Editing a nanobody against a thioredoxin domain-containing protein

Target, a thioredoxin domain-containing protein from Panagrolaimidae (possibly just one domain of it): MSFFRSAASGVRSLFSATRGTTPPRVSTPPTIQKQTRRYCDEAPEHKIICIEDYDQFRDAVLNSSYPVLVAFHADWSGPCQMYIPRVENAAMHYDLLTVAKVNIDYCSDVAQEYGVENVPTLISFNHGEEISRSEGVLEEDNLYNLCEHIIEHVHQ

Starting nanobody, numbered sequentially rather than by an antibody scheme: QVQLQESGGGLVQAGGSLRLSCAVSGSTSNVVVVGWYRQAPGKQREFVASIISSGITKYRDSVKGRFTISRDNAKNTVYLQMNSLKPEDTAVYYCNAGALDEDDPLLVRLYWGQGTQVTVSS

The predicted pose of the binder on its target:
């Protein structure tokens, strides 16, 4: 069912398939819940930040002394609803990595400045400089590879 | 590829009404959301309203109760009815659409119209 009743198509797998029984290894967090409210409360042991305006983006991302993985998303995007929690979970395995969530509807100016033309989009920053960007939903292995790449650019 | 054309802007007295139209053409079967944003001189672009495929709507708090977004599926057109207009509503209004990518169904691309000027005089 399309927005304008054009064709009955948009119901193919908009949600990423998760690999069911693949055992994670390494530093697996004990929590396996999926009912995170995308409320912008910071998680107890992770630096997950919800960006509500440009000033907050500047302070939390551009002025950060640590790497920041910025996730551009929208409430109306099914892929984002499934993907952003996975991004948060992957980043939990990297102590120095902060996730900053930017809703493109509420932070249209940030999205415009960085040329975000699709969602979901990840853009990583170190010392206020863009390191890399990734458009669309990454497979889980590639998401961890992205996180590893970001950490390799940081001196501990 | 999706194209958007806004119309219906103009000059109106405070307290008046305008109806903006966004005609959507091209690959319209892939559209999942249409919305309106606005940008006043010297200000940043901001969200106004949106409507998704299911018909659920969202509004910026400052326009709730005054603005109504709706669609006409037969005409591939989305409307923004703006009532009780105030001088602070003066801005260029942009139609925006999100549409599924033809090659990657897990990617939504954003398309923008050229904008239509709304001026509310006191």
């Amino acid at each position: 069912m399309s927005f304008f009743r054009s064709a009955a198509s948009g119901v193919r797998s908009l949600f990423s398939a998760t690999r069911g029984t693949t055992p994670p290894r390494v530093s697996t967090p004990p929590t396996i819940q999926k009912q995170t409210r995308r409320y912008c409360d910071e998680a107890p042991e992770h630096k997950i930040i919800c960006i509500e305006d440009y000033d907050q983006f500047r302070d939390a991302v551009l002025n950060s002394s640590y790497p920041v993985l910025v996730a551009f998303h929208a409430d109306w995007s099914g892929p984002c609803q499934m993907y952003i929690p996975r991004v948060e979970n992957a980043a939990m395995h990297y102590d120095l990595l902060t996730v900053a969530k930017v809703n493109i509807d509420y932070c249209s100016d940030v999205a415009q400045e960085y040329g975000v033309e699709n969602v979901p989009t990840l853009i990583s920053f170190n010392h206020g400089e863009e390191i890399s960007r990734s458009e669309g939903v990454l497979e889980e292995d590639n998401l961890y590879n992205l996180c590893e790449h970001i950490i390799e650019h940081v001196h501990q | 590829q999706v194209q958007l054309q806004e119309s219906g802007g103009g000059l109106v007295q405070a307290g008046g009404s305008l109806r903006l139209s966004c005609a959507v053409s091209g690959s319209t079967s892939n559209v999942v959301v249409v919305g309106w944003y606005r940008q006043a001189p010297g200000k940043q672009r901001e969200f106004v309203a949106s409507i998704i495929s299911s018909g659920i709507t969202k509004y910026r708090d400052s326009v709730k109760g005054r603005f109504t977004i709706s669609r006409d599926n037969a005409k591939n057109t989305v409307y923004l009815q703006m009532n009780s207009l105030k001088p602070e509503d003066t801005a260029v209004y942009y139609c925006n659409a999100g549409a599924l990518d033809e090659d990657d169904p897990l990617l939504v691309r954003l398309y923008w119209g050229q904008g239509t000027q709304v001026t509310v005089s006191s």

All structures and binding outcomes here are computer predictions, not measurements.

Q: How does G98F+L106P+L110M compare with the starting design, the first incumbent?

A: It scores far below, with no reliable pose. In the incumbent's CDR3, Gly98 grazes target Trp76, Leu106 packs against target Leu14, Pro79 and Val137, and Leu110 forms a backbone hydrogen bond with target Glu117. Added bulk or proline's rigidity may disturb this loop.

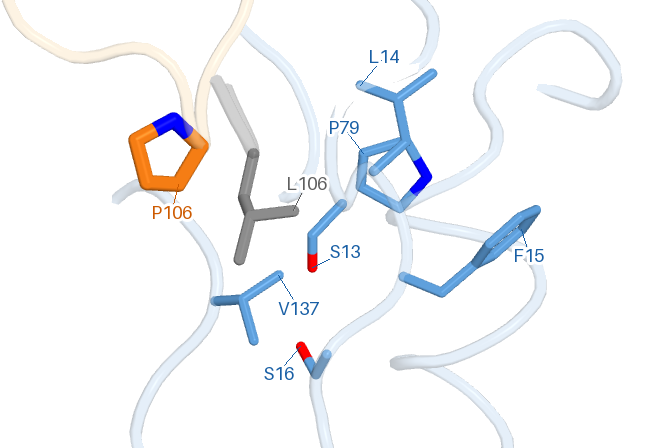
L106P on the incumbent's pose near target Leu14, Pro79 and Val137, with the old side chain gray, the new one orange and the target blue. Dashes in these pictures mark polar contacts in a single prediction; the text counts only contacts that most of the models share.

Q: What happens with S29K+V33I+S53N?

A: The mutant underperforms badly in silico and finds no dependable pose. Ser29 in CDR1 had only brushed the target, but Val33 packed on target Trp76, and Ser53 in CDR2 on target Phe3. Larger side chains may not fit beside those rings.

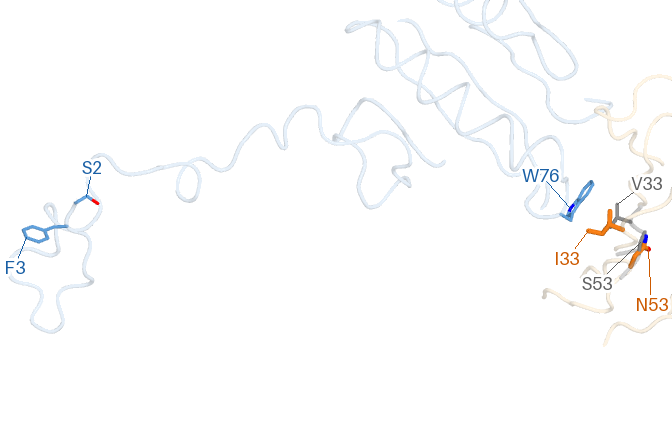
V33I and S53N with target Ser2, Phe3 and Trp76.

Q: How does V31N+L100G+L107G fare?

A: It scores far below the incumbent, and its placement is uncertain. Val31 had packed on target Phe3 and Leu107 on target Asn118, while Leu100 hardly touched target Gly10. The edits remove hydrophobic surface, and the glycines may loosen CDR3.

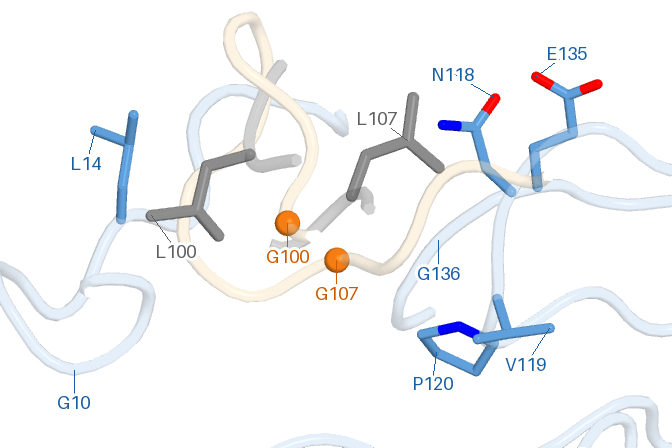
L107G and L100G with target Gly10, Asn118 and Val119.

Q: What about V31I+I52K+P105A?

A: This mutant underperforms heavily in silico. Ile31 still meets target Phe3, Lys52 in CDR2 still meets target Trp76, and Ala105 grazes target Pro79 as the proline did. Binder Arg71 even gains a hydrogen bond to target Phe3's backbone, so the contacts do not explain the drop.

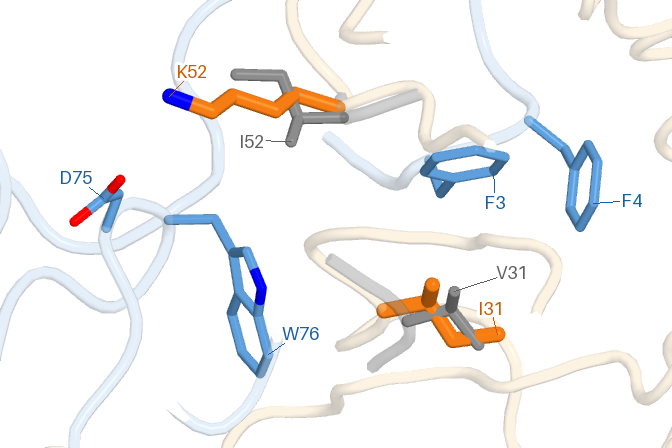
I52K and V31I with target Phe3, Asp75 and Trp76.

Q: Where does T28I+S29D+R109H land?

A: It scores below the incumbent. The pose shifts, and CDR1 positions 28 and 29 trade faint contacts near the target's N-terminus for backbone hydrogen bonds to target Ser13. His109, like the arginine, only skims target Glu117 and Asn118. New hydrogen bonds evidently do not guarantee a better prediction.

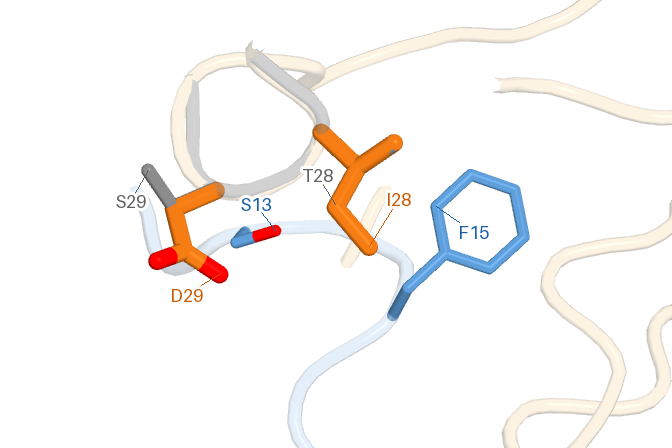
S29D and T28I near target Ser13 and Phe15, with the old binder laid onto the new pose.

Q: What does V34I+P105R+R109E do?

A: It scores far below, without a credible pose. Val34 had packed on target Phe3, while Pro105 and Arg109 made only glancing contacts. Glu109 could be repelled by target Glu117, though no edit is tested alone.

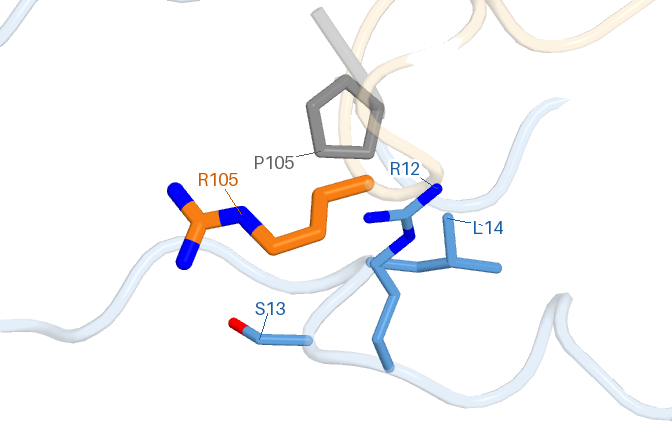
P105R on the incumbent's pose near target Arg12, Ser13 and Leu14.

Q: How does G98Y+P105G+L106D compare?

A: It underperforms severely in silico, and no clear pose emerges. Leu106's hydrophobic contacts are given up, and a glycine may slacken CDR3. As with G98F, a large ring also replaces a glycine beside target Trp76, where room may be short.

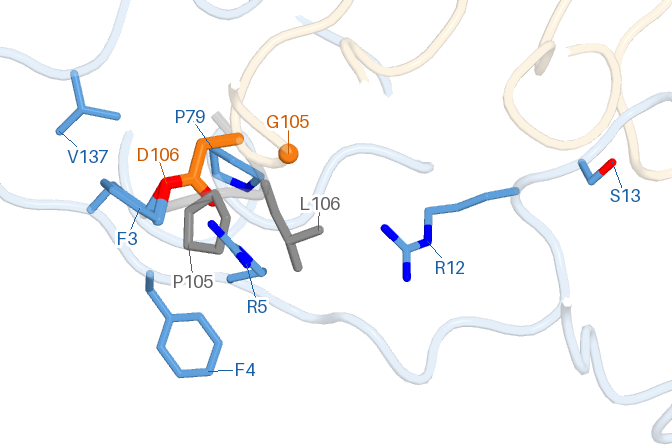
L106D and P105G with target Arg12, Ser13, Pro79 and Val137.

Q: What comes of V32L+K58N+L106I?

A: The mutant scores far below the incumbent and cannot be placed reliably. Asparagine cannot keep Lys58's salt bridge from CDR2 to target Asp75. The milder edits reshape side chains that packed on target Trp76 (Val32) and target Pro79 (Leu106), and may also contribute.

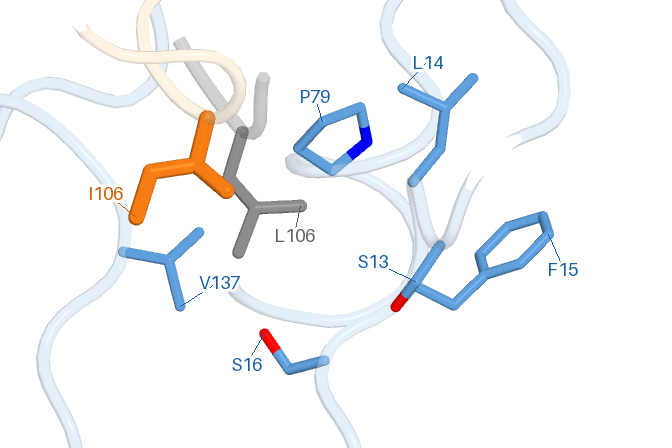
L106I on the incumbent's pose near target Leu14, Pro79 and Val137.

Q: How does V33F+L106H+L107V do?

A: It underperforms by a wide margin in silico, with no trustworthy pose. The edits alter packing against target Trp76, Pro79 and Asn118 together. Position 33 has again grown in a losing mutant, hinting at limited space.

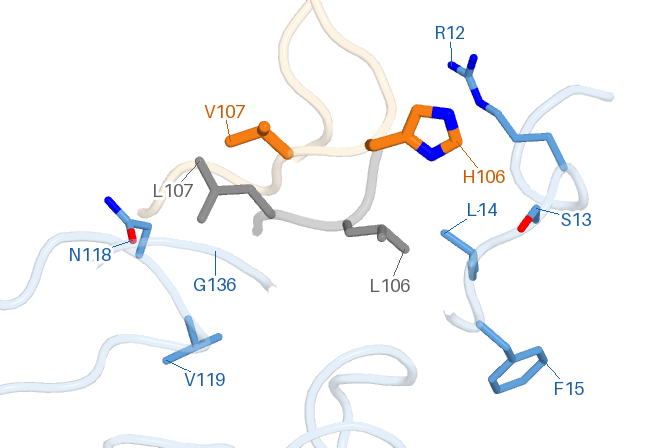
L106H and L107V on the incumbent's pose near target Leu14, Asn118 and Val119.

Q: What is the result of T28V+V34I+I52R?

A: It outperforms the incumbent in silico and replaces it. Val28 packs on target Phe4, which threonine only grazed, and Ile34 keeps the contact with target Phe3. Arg52 packs on target Asp75 as well as Trp76, and binder Lys58 gains a hydrogen bond to target Tyr106. Arginine's flat, charged tip plausibly suits an aromatic ring beside an acid. Lysine did not reach that aspartate, but it came with different edits.

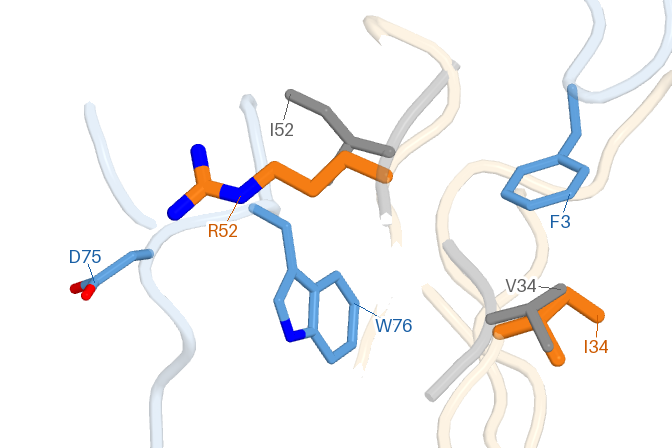
I52R and V34I with target Phe3, Asp75 and Trp76.

Q: On that background, how does L106D+L107F+V108A fare?

A: It scores above the incumbent and is carried forward, in a shifted pose. Asp106 gives up packing on target Val137, but Phe107 extends beyond target Asn118 to Glu135 and Gly136. Ala108 packs less widely than valine yet keeps its backbone hydrogen bond with target Val119. Framework Tyr37 trades its hydrogen bond to target Asp105 for contacts with target Tyr106 and Cys107. L106D also appeared in a losing mutant, so context seems to matter.

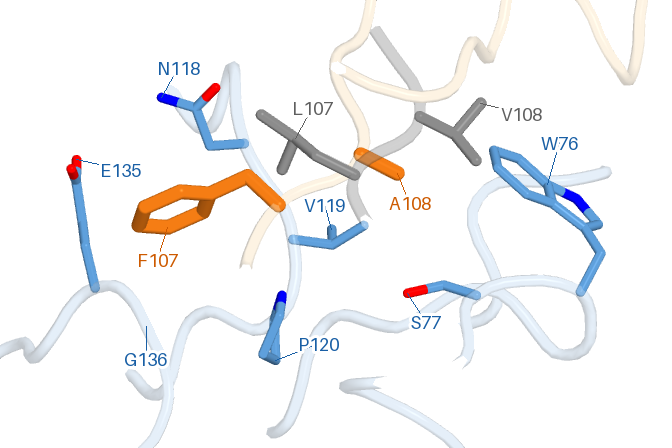
V108A and L107F with target Trp76, Asn118, Val119, Glu135 and Gly136.

Q: What happens with I34L+L100D+L110I?

A: The mutant scores far below the incumbent. Position 34 has no lasting contact before or after. Asp100 loses leucine's packing on target Trp76, while Ile110 gains that contact and keeps its backbone bond with target Glu117. The pose moves, and binder Tyr37 returns to target Asp105. Undoing the recent rearrangement may be the cost.

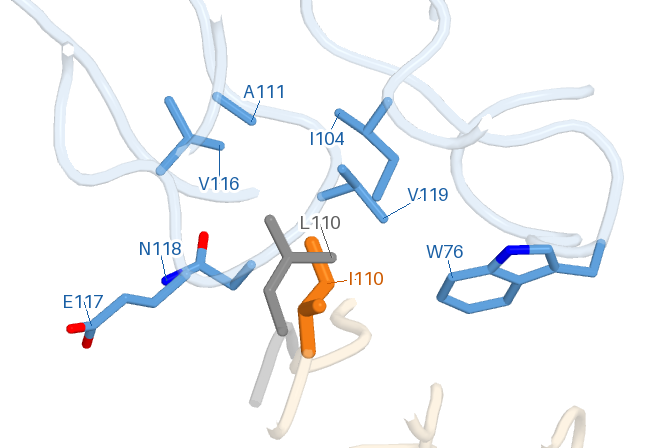
L110I with target Trp76, Ile104, Glu117 and Asn118.

Q: What about V33W+P105Q+A108M?

A: It underperforms sharply in silico, leaving no convincing pose. Pro105 barely met the target, but Val33 and Ala108 both lay against target Trp76. Enlarging both probably crowds that ring.

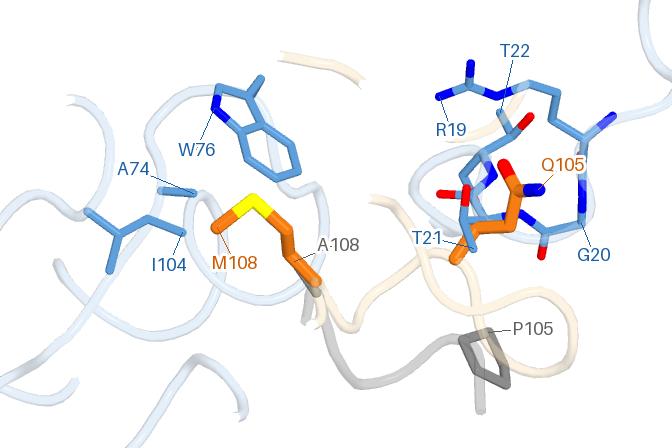
A108M and P105Q on the incumbent's pose near target Thr21, Ala74 and Trp76.

Q: How does V28T+R52T+F107L compare?

A: It scores far below, and the pose shifts. Position 28 has no stable contact either way. Thr52 loses arginine's packing on target Trp76 and its salt bridge with target Asp105, while Leu107 packs only on target Asn118. Losing the charge pair is a plausible cause, though it is not isolated.

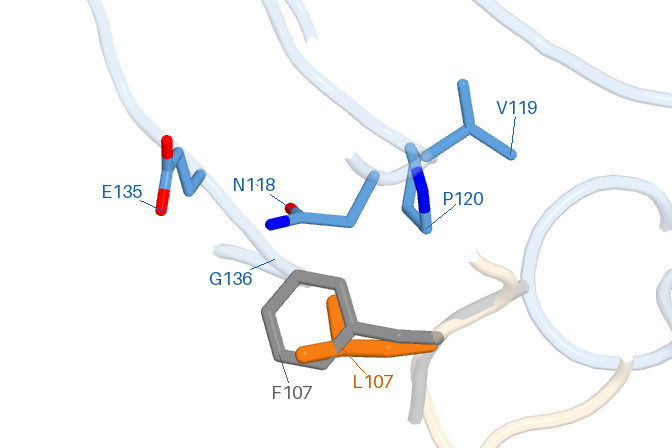
F107L with target Asn118, Glu135 and Gly136.

Q: Where does P105S+F107L+A108V land?

A: This mutant outperforms the incumbent in silico and takes over. Ser105 lightly touches target Arg5 and Pro79, and Leu107 makes only light contacts. Val108 adds packing on target Val119 while keeping the backbone bond. Binder Arg52 gains a salt bridge with target Asp75, and binder Asp106 packs on target Pro79. Phe107 is thus dispensable here, which strengthens the suspicion that R52T hurt the previous mutant.

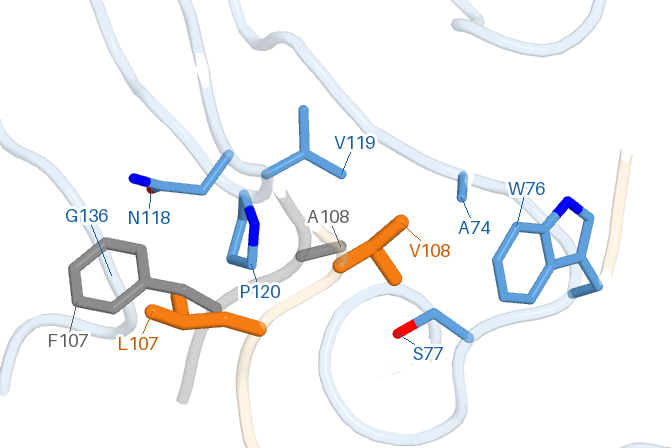
A108V and F107L with target Trp76, Asn118 and Val119.

Q: What does V32Y+K58V+V108Q do?

A: It scores far below the incumbent, with no reliable placement. Val32 had packed on target Val11 and Trp76, Lys58 on target Tyr106, and Val108 on target Trp76 and Val119. Larger, more polar replacements for the valines may fit poorly, and a short residue at 58 may not reach.

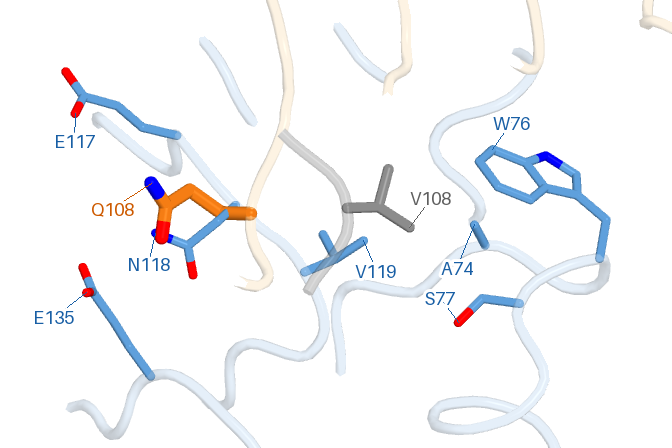
V108Q on the incumbent's pose near target Trp76, Glu117 and Val119.

Q: How does D103K+D106W+R109H fare?

A: It underperforms greatly in silico. Trp106 keeps aspartate's contacts with target Pro79 and Val137 and adds target Pro23 and Met82, while positions 103 and 109 remain peripheral. However, the pose shifts: binder Val28 loses its backbone bond to target Ser13, Val32 leaves target Val11, and Tyr37 leaves target Tyr106. Local gains seem to be outweighed by losses elsewhere.

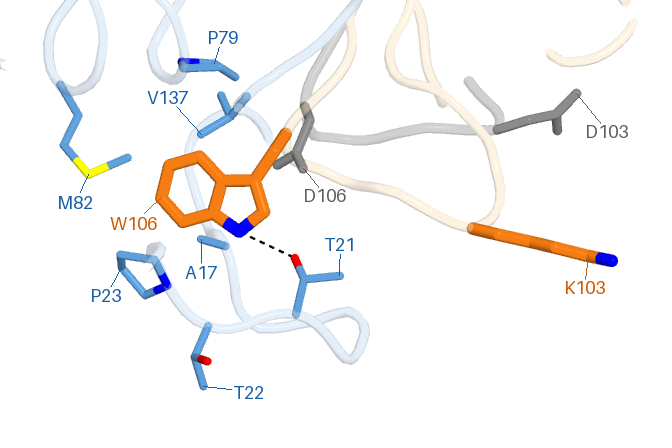
D106W and D103K with target Pro23, Pro79, Met82 and Val137.

The best design is the incumbent produced by P105S+F107L+A108V. With positions 107 and 108 restored, it differs from the start by T28V+V34I+I52R+P105S+L106D. It scores far above the start, and its interface is predicted with confidence.

Final nanobody: QVQLQESGGGLVQAGGSLRLSCAVSGSVSNVVVIGWYRQAPGKQREFVASIRSSGITKYRDSVKGRFTISRDNAKNTVYLQMNSLKPEDTAVYYCNAGALDEDDSDLVRLYWGQGTQVTVSS

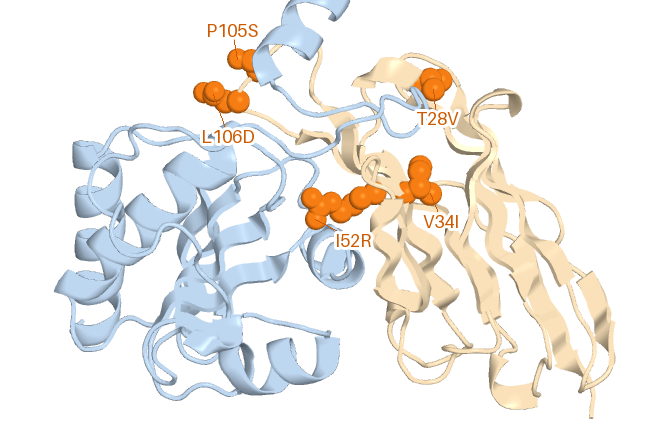
The whole final complex, with the target pale blue, the binder pale orange and side chains that differ from the start as orange spheres.

The predictions favor surrounding target Trp76 with compact hydrophobic side chains at binder positions 32, 33 and 108, plus Arg52, which also pairs with target Asp75 and Asp105. In CDR3, Val108 and Leu110 form backbone hydrogen bonds with target Val119 and Glu117, and the best design has small polar residues at 105 and 106. Binder Tyr37, Phe47 and Lys58 pack on target Tyr106, while hydrophobic CDR1 and framework residues meet target Leu14 and Phe15, rather than the starting Phe3 and Phe4.

The predictions disfavor enlarging binder positions 32, 33 or 98, putting a long side chain at 108, shortening Arg52 or Lys58, and adding contacts at the expense of the overall pose. Because every mutant combines edits, these preferences remain inferences.